User: The target is a DUF4314 domain-containing protein from Streptomycetaceae: MLLARVVQTCSGHPSQWDAWTADGQYLYLRYRHGEGCVERHPGPYTDTQETWDDGLSALVVEWDDGTERGVISLEDFLTASGRPALAPGASVSVGTGLGGR

The starting design is an 87-residue minibinder: MKREEVEKKGFVAEAVEEGGIIFVDVYPKNQRKPAILTLRAYEDPPNPEERLMKQFEKKKEEISKKYGISEEDLKEMVEEILKKYFQ

Predicted starting complex, target first:
Amino acid sequence: MLLARVVQTCSGHPSQWDAWTADGQYLYLRYRHGEGCVERHPGPYTDTQETWDDGLSALVVEWDDGTERGVISLEDFLTASGRPALAPGASVSVGTGLGGR
Amino acid sequence: MKREEVEKKGFVAEAVEEGGIIFVDVYPKNQRKPAILTLRAYEDPPNPEERLMKQFEKKKEEISKKYGISEEDLKEMVEEILKKYFQ
């Protein structure tokens, strides 16, 4: 599972990203209280709130590192997840509304 | 950071705002992680309480079966924490 585009939507408490594979599969990434998760949301994606509300998201991977931290780098997040990885040449950026940006 | 909690029959329901998201976690009193149930809603869209209840209604049967807590006890906890958080 290779990510072609990743956008950070929250920098901490939680750390959060929107991500897409090259074929357009949307993934939601979150790290909160030492717990990380990667969720697949069905397409066409319109927003994560709607798919959470409708019960349509599906867990890809989940882990707990035993800490209470809410800040993690994307690199450490992806390494810990063991499932999604950045594709060569992936776009990585920061979205609006994130603290300190 | 707004945070509320309630306790019922050996479980805790906790509601907290983090990063513009309201998280509601339910967990056994003596084991905060992993939570047996997590609900989430952005603050900005109207009716976050209604959205959290909608998510609960979709998850309650699975959580009740998996963890052995009745759906009614779960419902009471979730309704109580939301009332406390949103009043």

Where do they meet?

Advisor: The binder's strands cross the target's basic R30 and R32. Its first helix lies along target Q49, W52, D53 and D54, while a loop reaches target H33, D64 and E68. Every structure and binding effect here is computed, not measured.

User: The first round is R40W+K58F. Binder R40, on a strand, touches target E39, Q49 and W52, and helical K58 rests against target D53 and D54. What happens?

Advisor: Predicted binding is weaker, so the start remains the current lead. No reliable pose emerges to explain why.

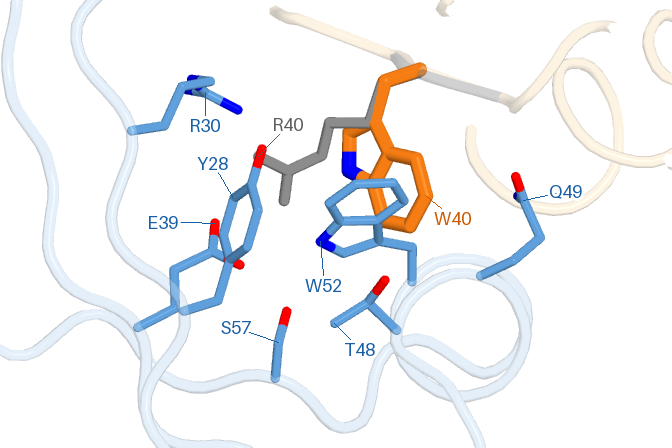
R40W overlaid on the earlier pose near target E39 and W52, with the old side chain gray, the new orange and target residues blue. In every panel, a dashed line is a polar contact in that particular model; a bond that most other predictions lack is treated as absent in the text.

User: What about D25H+K54Y? Strand residue D25 forms a salt bridge with target R32, as helical K54 does with target D54.

Advisor: The pair weakens predicted binding and leaves the pose uncertain. Losing either bridge could be responsible.

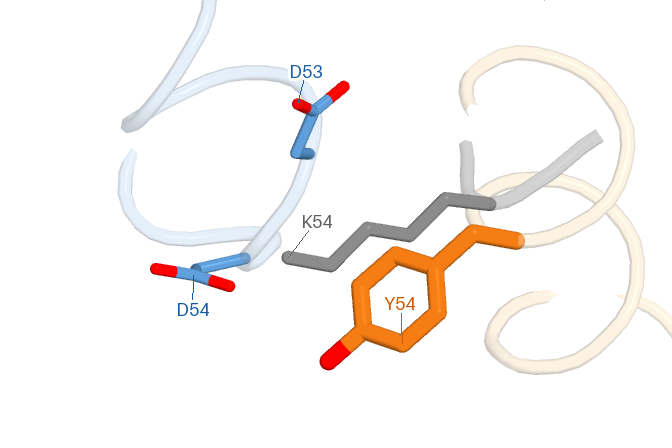
K54Y beside target D53 and D54.

User: And E18K+R40K? Strand residue E18 bonds to target R32 and H33, and binder R40 pairs with target E39.

Advisor: Predicted binding is again weaker, with no dependable pose. Binder K18 might repel target R32, but neither change is tested alone.

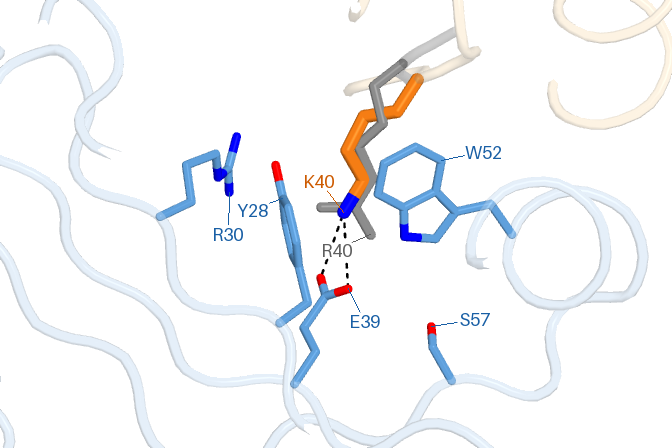
R40K near target R30, E39 and W52.

User: Next is A41V+P45F. Strand residue A41 grazes target Q49, and loop residue P45 has no lasting contact.

Advisor: Predicted binding is much stronger, making this the current lead. Both new side chains settle against target Q49, probably burying more surface, though their contributions cannot be separated here.

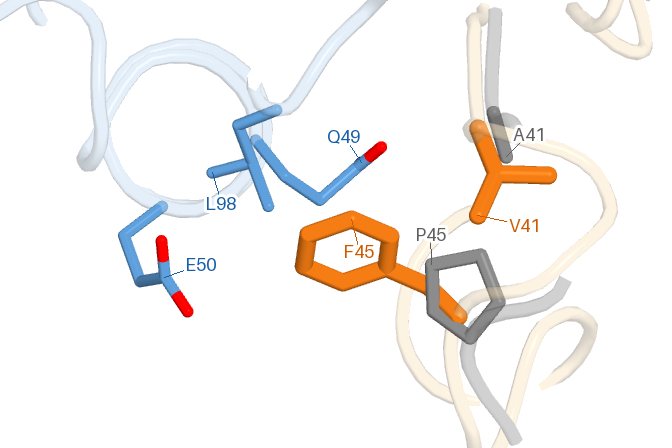
A41V+P45F near target Q49, E50 and L98.

User: What does Q55V do? Helical Q55 lies against target W52 and D53, hydrogen bonding to the latter.

Advisor: It makes predicted binding much weaker. Valine still touches target D53 but loses the hydrogen bond and target W52, suggesting that glutamine's reach and polar tip matter.

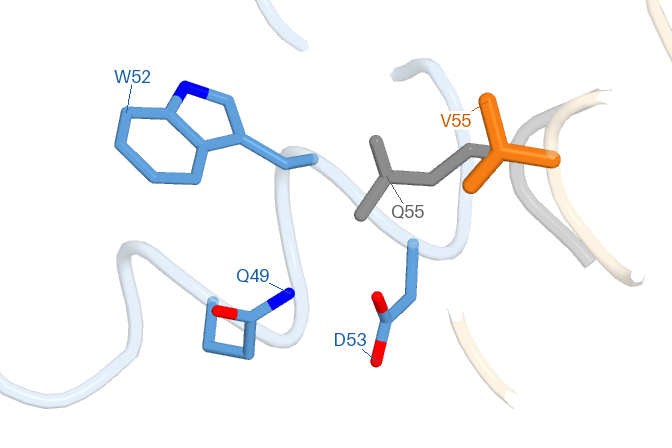
Q55V beside target W52 and D53.

User: The binder's own R32, in a loop, makes a salt bridge with target E68. How does R32A fare?

Advisor: Binding is predicted to be weaker. Alanine makes no persistent contact, so the missing charge pair is a likely cause.

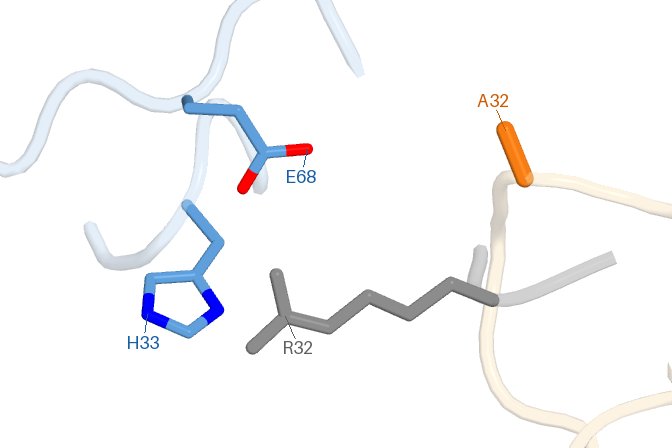
Binder R32A near target H33 and E68.

User: E43W changes a loop residue with no stable target contact. What follows?

Advisor: Stronger predicted binding makes this the current lead. The tryptophan has no stable contact either. Binder R32 gains a hydrogen bond to target H33, but the contacts do not clearly explain the improvement.

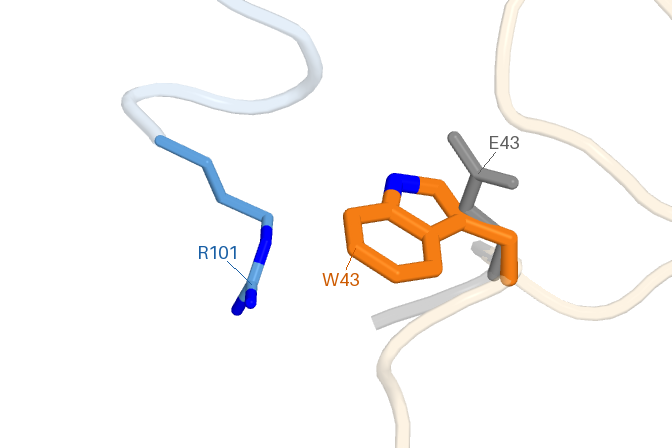
E43W with target R101.

User: How about E18D? Binder E18 pairs with target R32 and hydrogen bonds to target H33.

Advisor: Predicted binding becomes much weaker. Aspartate keeps the salt bridge and touches target P14, but loses the hydrogen bond. It may be too short to serve both partners.

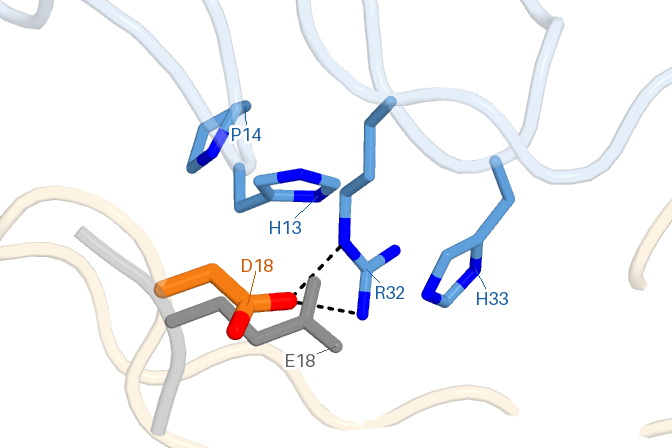
E18D among target P14, R32 and H33.

User: And R32E, now that binder R32 bonds to both target H33 and E68?

Advisor: The result is weaker predicted binding. Glutamate loses both bonds and puts a negative charge near target E68. As with alanine, losing arginine's interactions may be explanation enough.

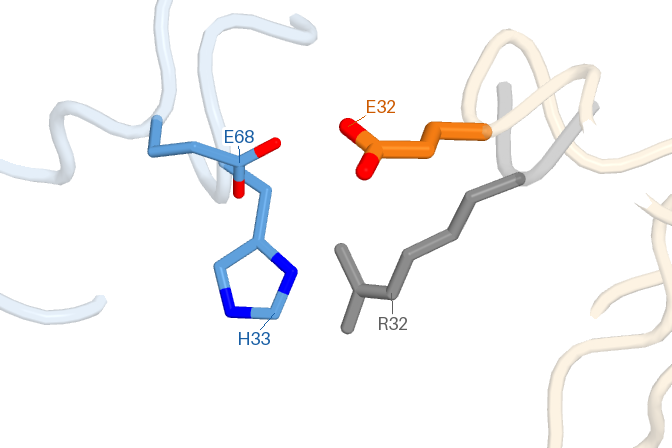
Binder R32E beside target H33 and E68.

User: In the current lead, binder F45 rests against target Q49 and R101. What about F45L?

Advisor: Predicted binding is far weaker. Leucine keeps only target Q49, and binder Y42 loses touch with target T48. The broad ring probably fills this space better.

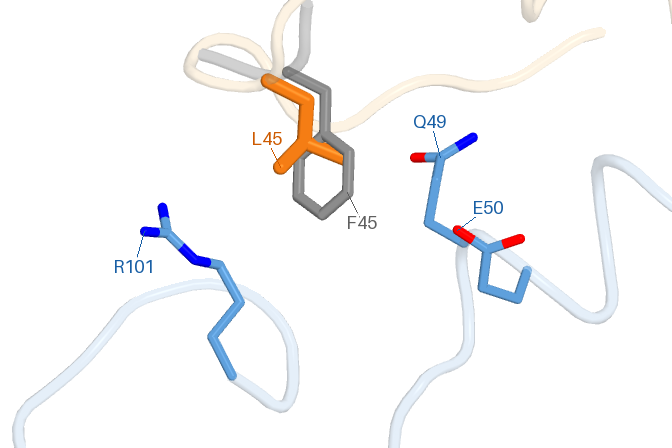
F45L near target Q49 and R101.

User: I21V alters a strand residue lying against target W52. Does it matter?

Advisor: Yes, predicted binding weakens. Valine only brushes target Q16 and W52, so isoleucine's extra carbon seems needed to reach the ring.

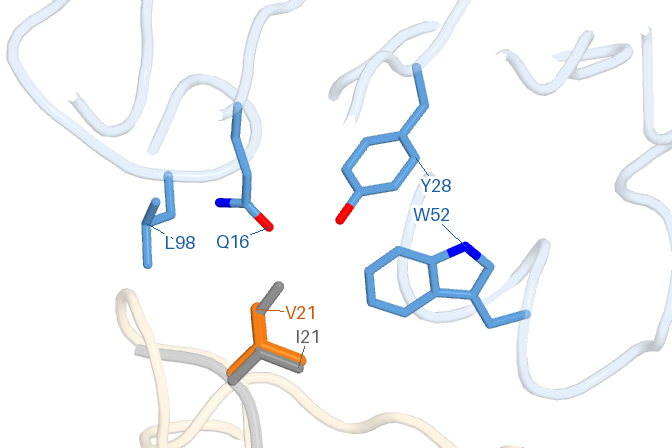
I21V with target Q16 and W52.

User: What of R51L? Helical R51 touches target Q49 and forms a salt bridge with target D53.

Advisor: This round gives much weaker predicted binding. Leucine touches both residues but cannot pair charges, which likely matters on this acidic helix. A backbone hydrogen bond from binder G19 to target H13 also disappears.

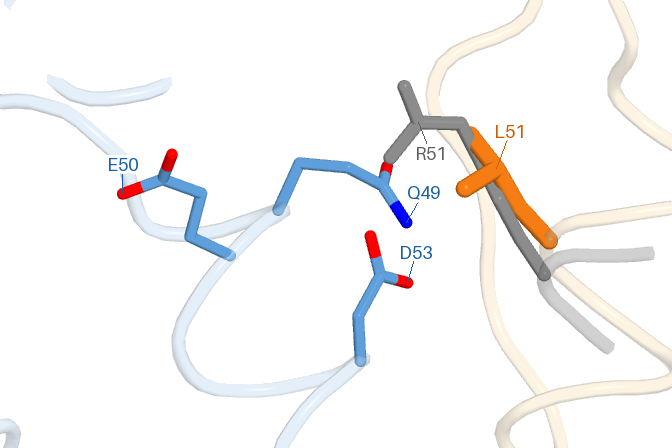
R51L beside target Q49 and D53.

User: Consider K33E+K54H. Loop residue K33 bridges to target D64 and E68, touches target E35, and bonds to the target backbone at H33 and T67. Binder K54 pairs with target D54.

Advisor: Together they leave predicted binding far weaker. Binder E33 faces target E35, D64 and E68, while binder H54 scarcely reaches target D53 and D54. Repulsion and lost bridges are plausible causes, with each change's share unknown.

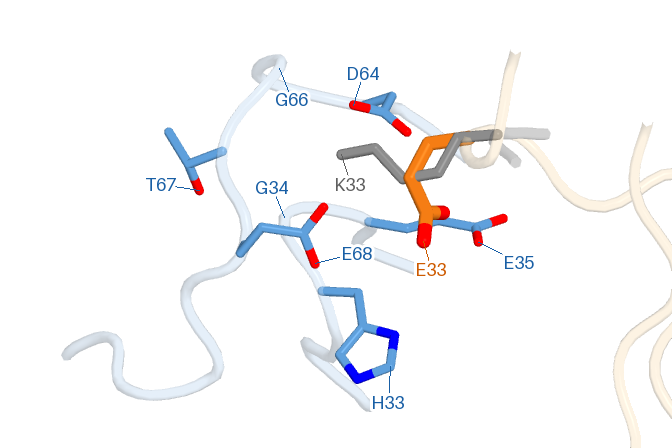
K33E among target E35, D64 and E68.

User: What happens with R32G, at the binder arginine that meets target H33 and E68?

Advisor: Predicted binding comes out weaker. Glycine holds neither, and binder K33 loses its bond to the target H33 backbone. All three replacements suggest that arginine helps secure this loop.

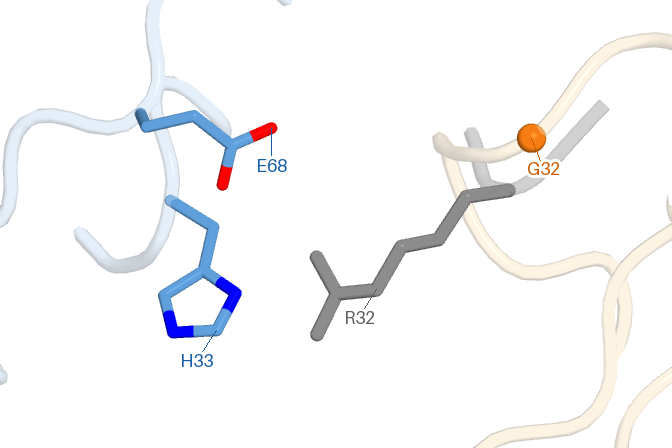
Binder R32G near target H33 and E68.

User: And K33N+R51E? Binder K33 pairs with target D64 and E68, and binder R51 with target D53.

Advisor: Much weaker binding is predicted. Asparagine hydrogen bonds to target H33, T67 and D64, and glutamate meets target T48 and Q49, but the salt bridges vanish. The lost positive charges probably matter, although this round isolates neither.

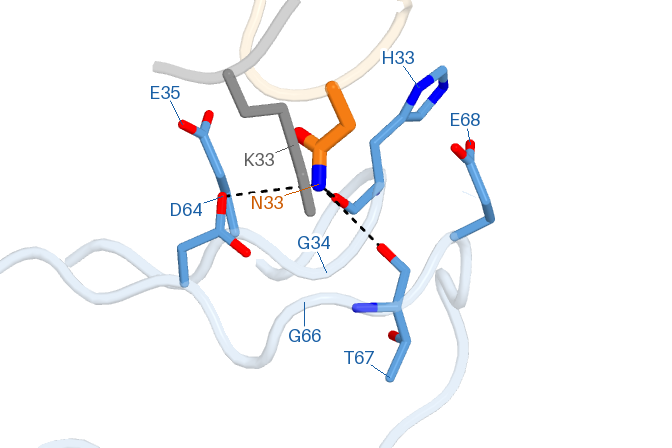
K33N near target H33, D64 and T67.

User: D25A changes a binder aspartate paired with target R32. How does it do?

Advisor: Predicted binding is much weaker. Alanine has no lasting target contact, which points to that salt bridge as an anchor and fits the earlier D25H+K54Y result.

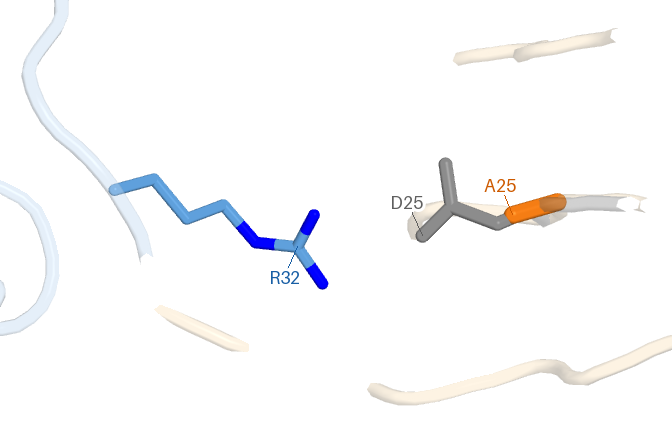
D25A beside target R32.

User: What about R40P? Binder R40 sits near target R30, pairs with target E39, touches target W52 and makes a backbone hydrogen bond with target Q49.

Advisor: It leaves predicted binding far weaker. Proline retains only target W52, and the pose shifts. It lacks both the charge and a backbone NH, and may distort the strand.

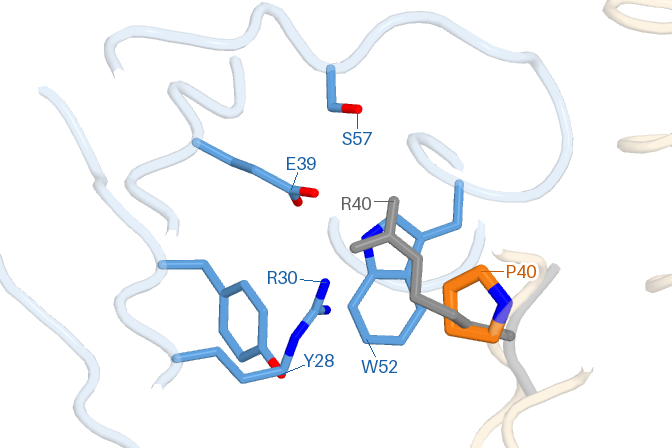
R40P near target R30, E39 and W52.

User: T38E changes a strand residue that makes no regular target contact. What is the effect?

Advisor: Predicted binding is stronger, and this becomes the current lead. Glutamate forms salt bridges with target R30 and R32, apparently supplying the reach and charge that threonine lacks.

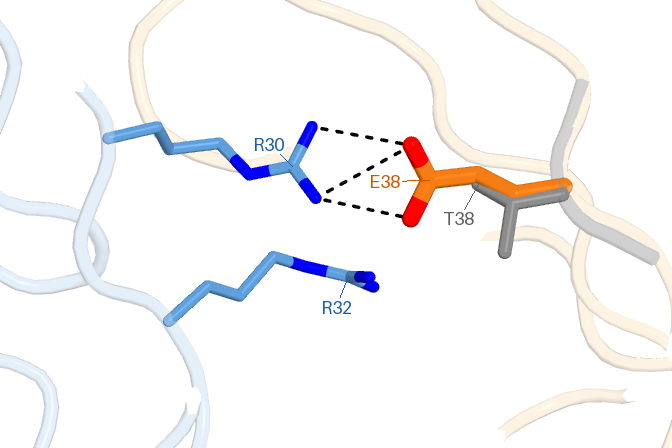
T38E beside target R30 and R32.

User: And G20Y, where the binder's loop glycine just skims target L98?

Advisor: Predicted binding is essentially unchanged, so the current lead keeps glycine. Tyrosine lies against target L98, but that contact seems to add little.

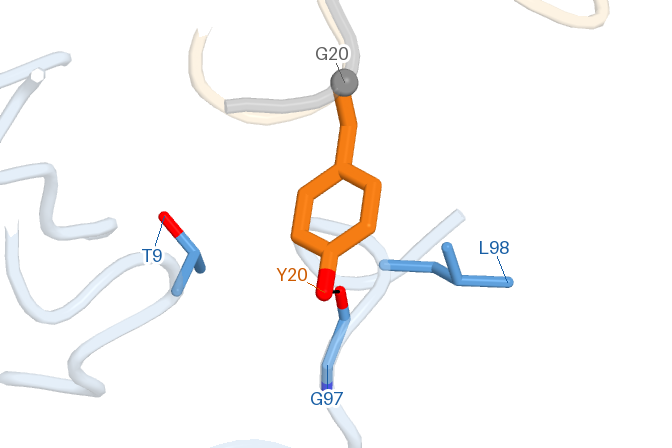
G20Y near target T9, G97 and L98.

User: Which design is best overall?

Advisor: The one carrying T38E+A41V+E43W+P45F, with much stronger predicted binding than the start and a confidently modelled interface: MKREEVEKKGFVAEAVEEGGIIFVDVYPKNQRKPAILELRVYWDFPNPEERLMKQFEKKKEEISKKYGISEEDLKEMVEEILKKYFQ

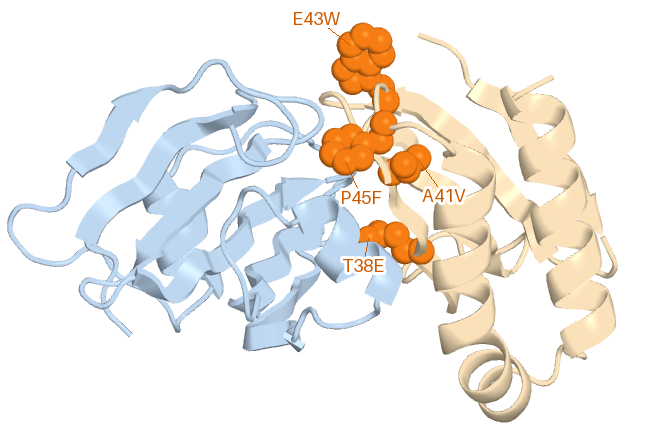
The final complex, with the target pale blue, the binder pale orange and the changed side chains as orange spheres.

User: So what does this target want from a binder?

Advisor: The predictions favor matching charges patch by patch. Binder E18, D25 and E38 all offer acids to target R32, with E38 also reaching target R30, and position 18 prefers glutamate's length. The acidic patches favor long, positive side chains: binder K33 against target D64 and E68, and binder R51 against target D53. Binder K54 pairs with target D54, though it is never tested alone. Arginine is also preferred at binder position 32, where the final model shows it holding target H33 without the earlier salt bridge.

Around target Q49 and W52, the predictions favor close packing from binder I21, V41 and aromatic F45, alongside binder R40, Y42 and polar Q55. Binder W43 helps for less clear reasons, though it touches target L98 in the final model.

They disfavor shortening side chains that already reach a partner, removing or reversing paired charges, and putting proline at binder position 40. Added bulk alone, as G20Y shows, does not ensure stronger predicted binding.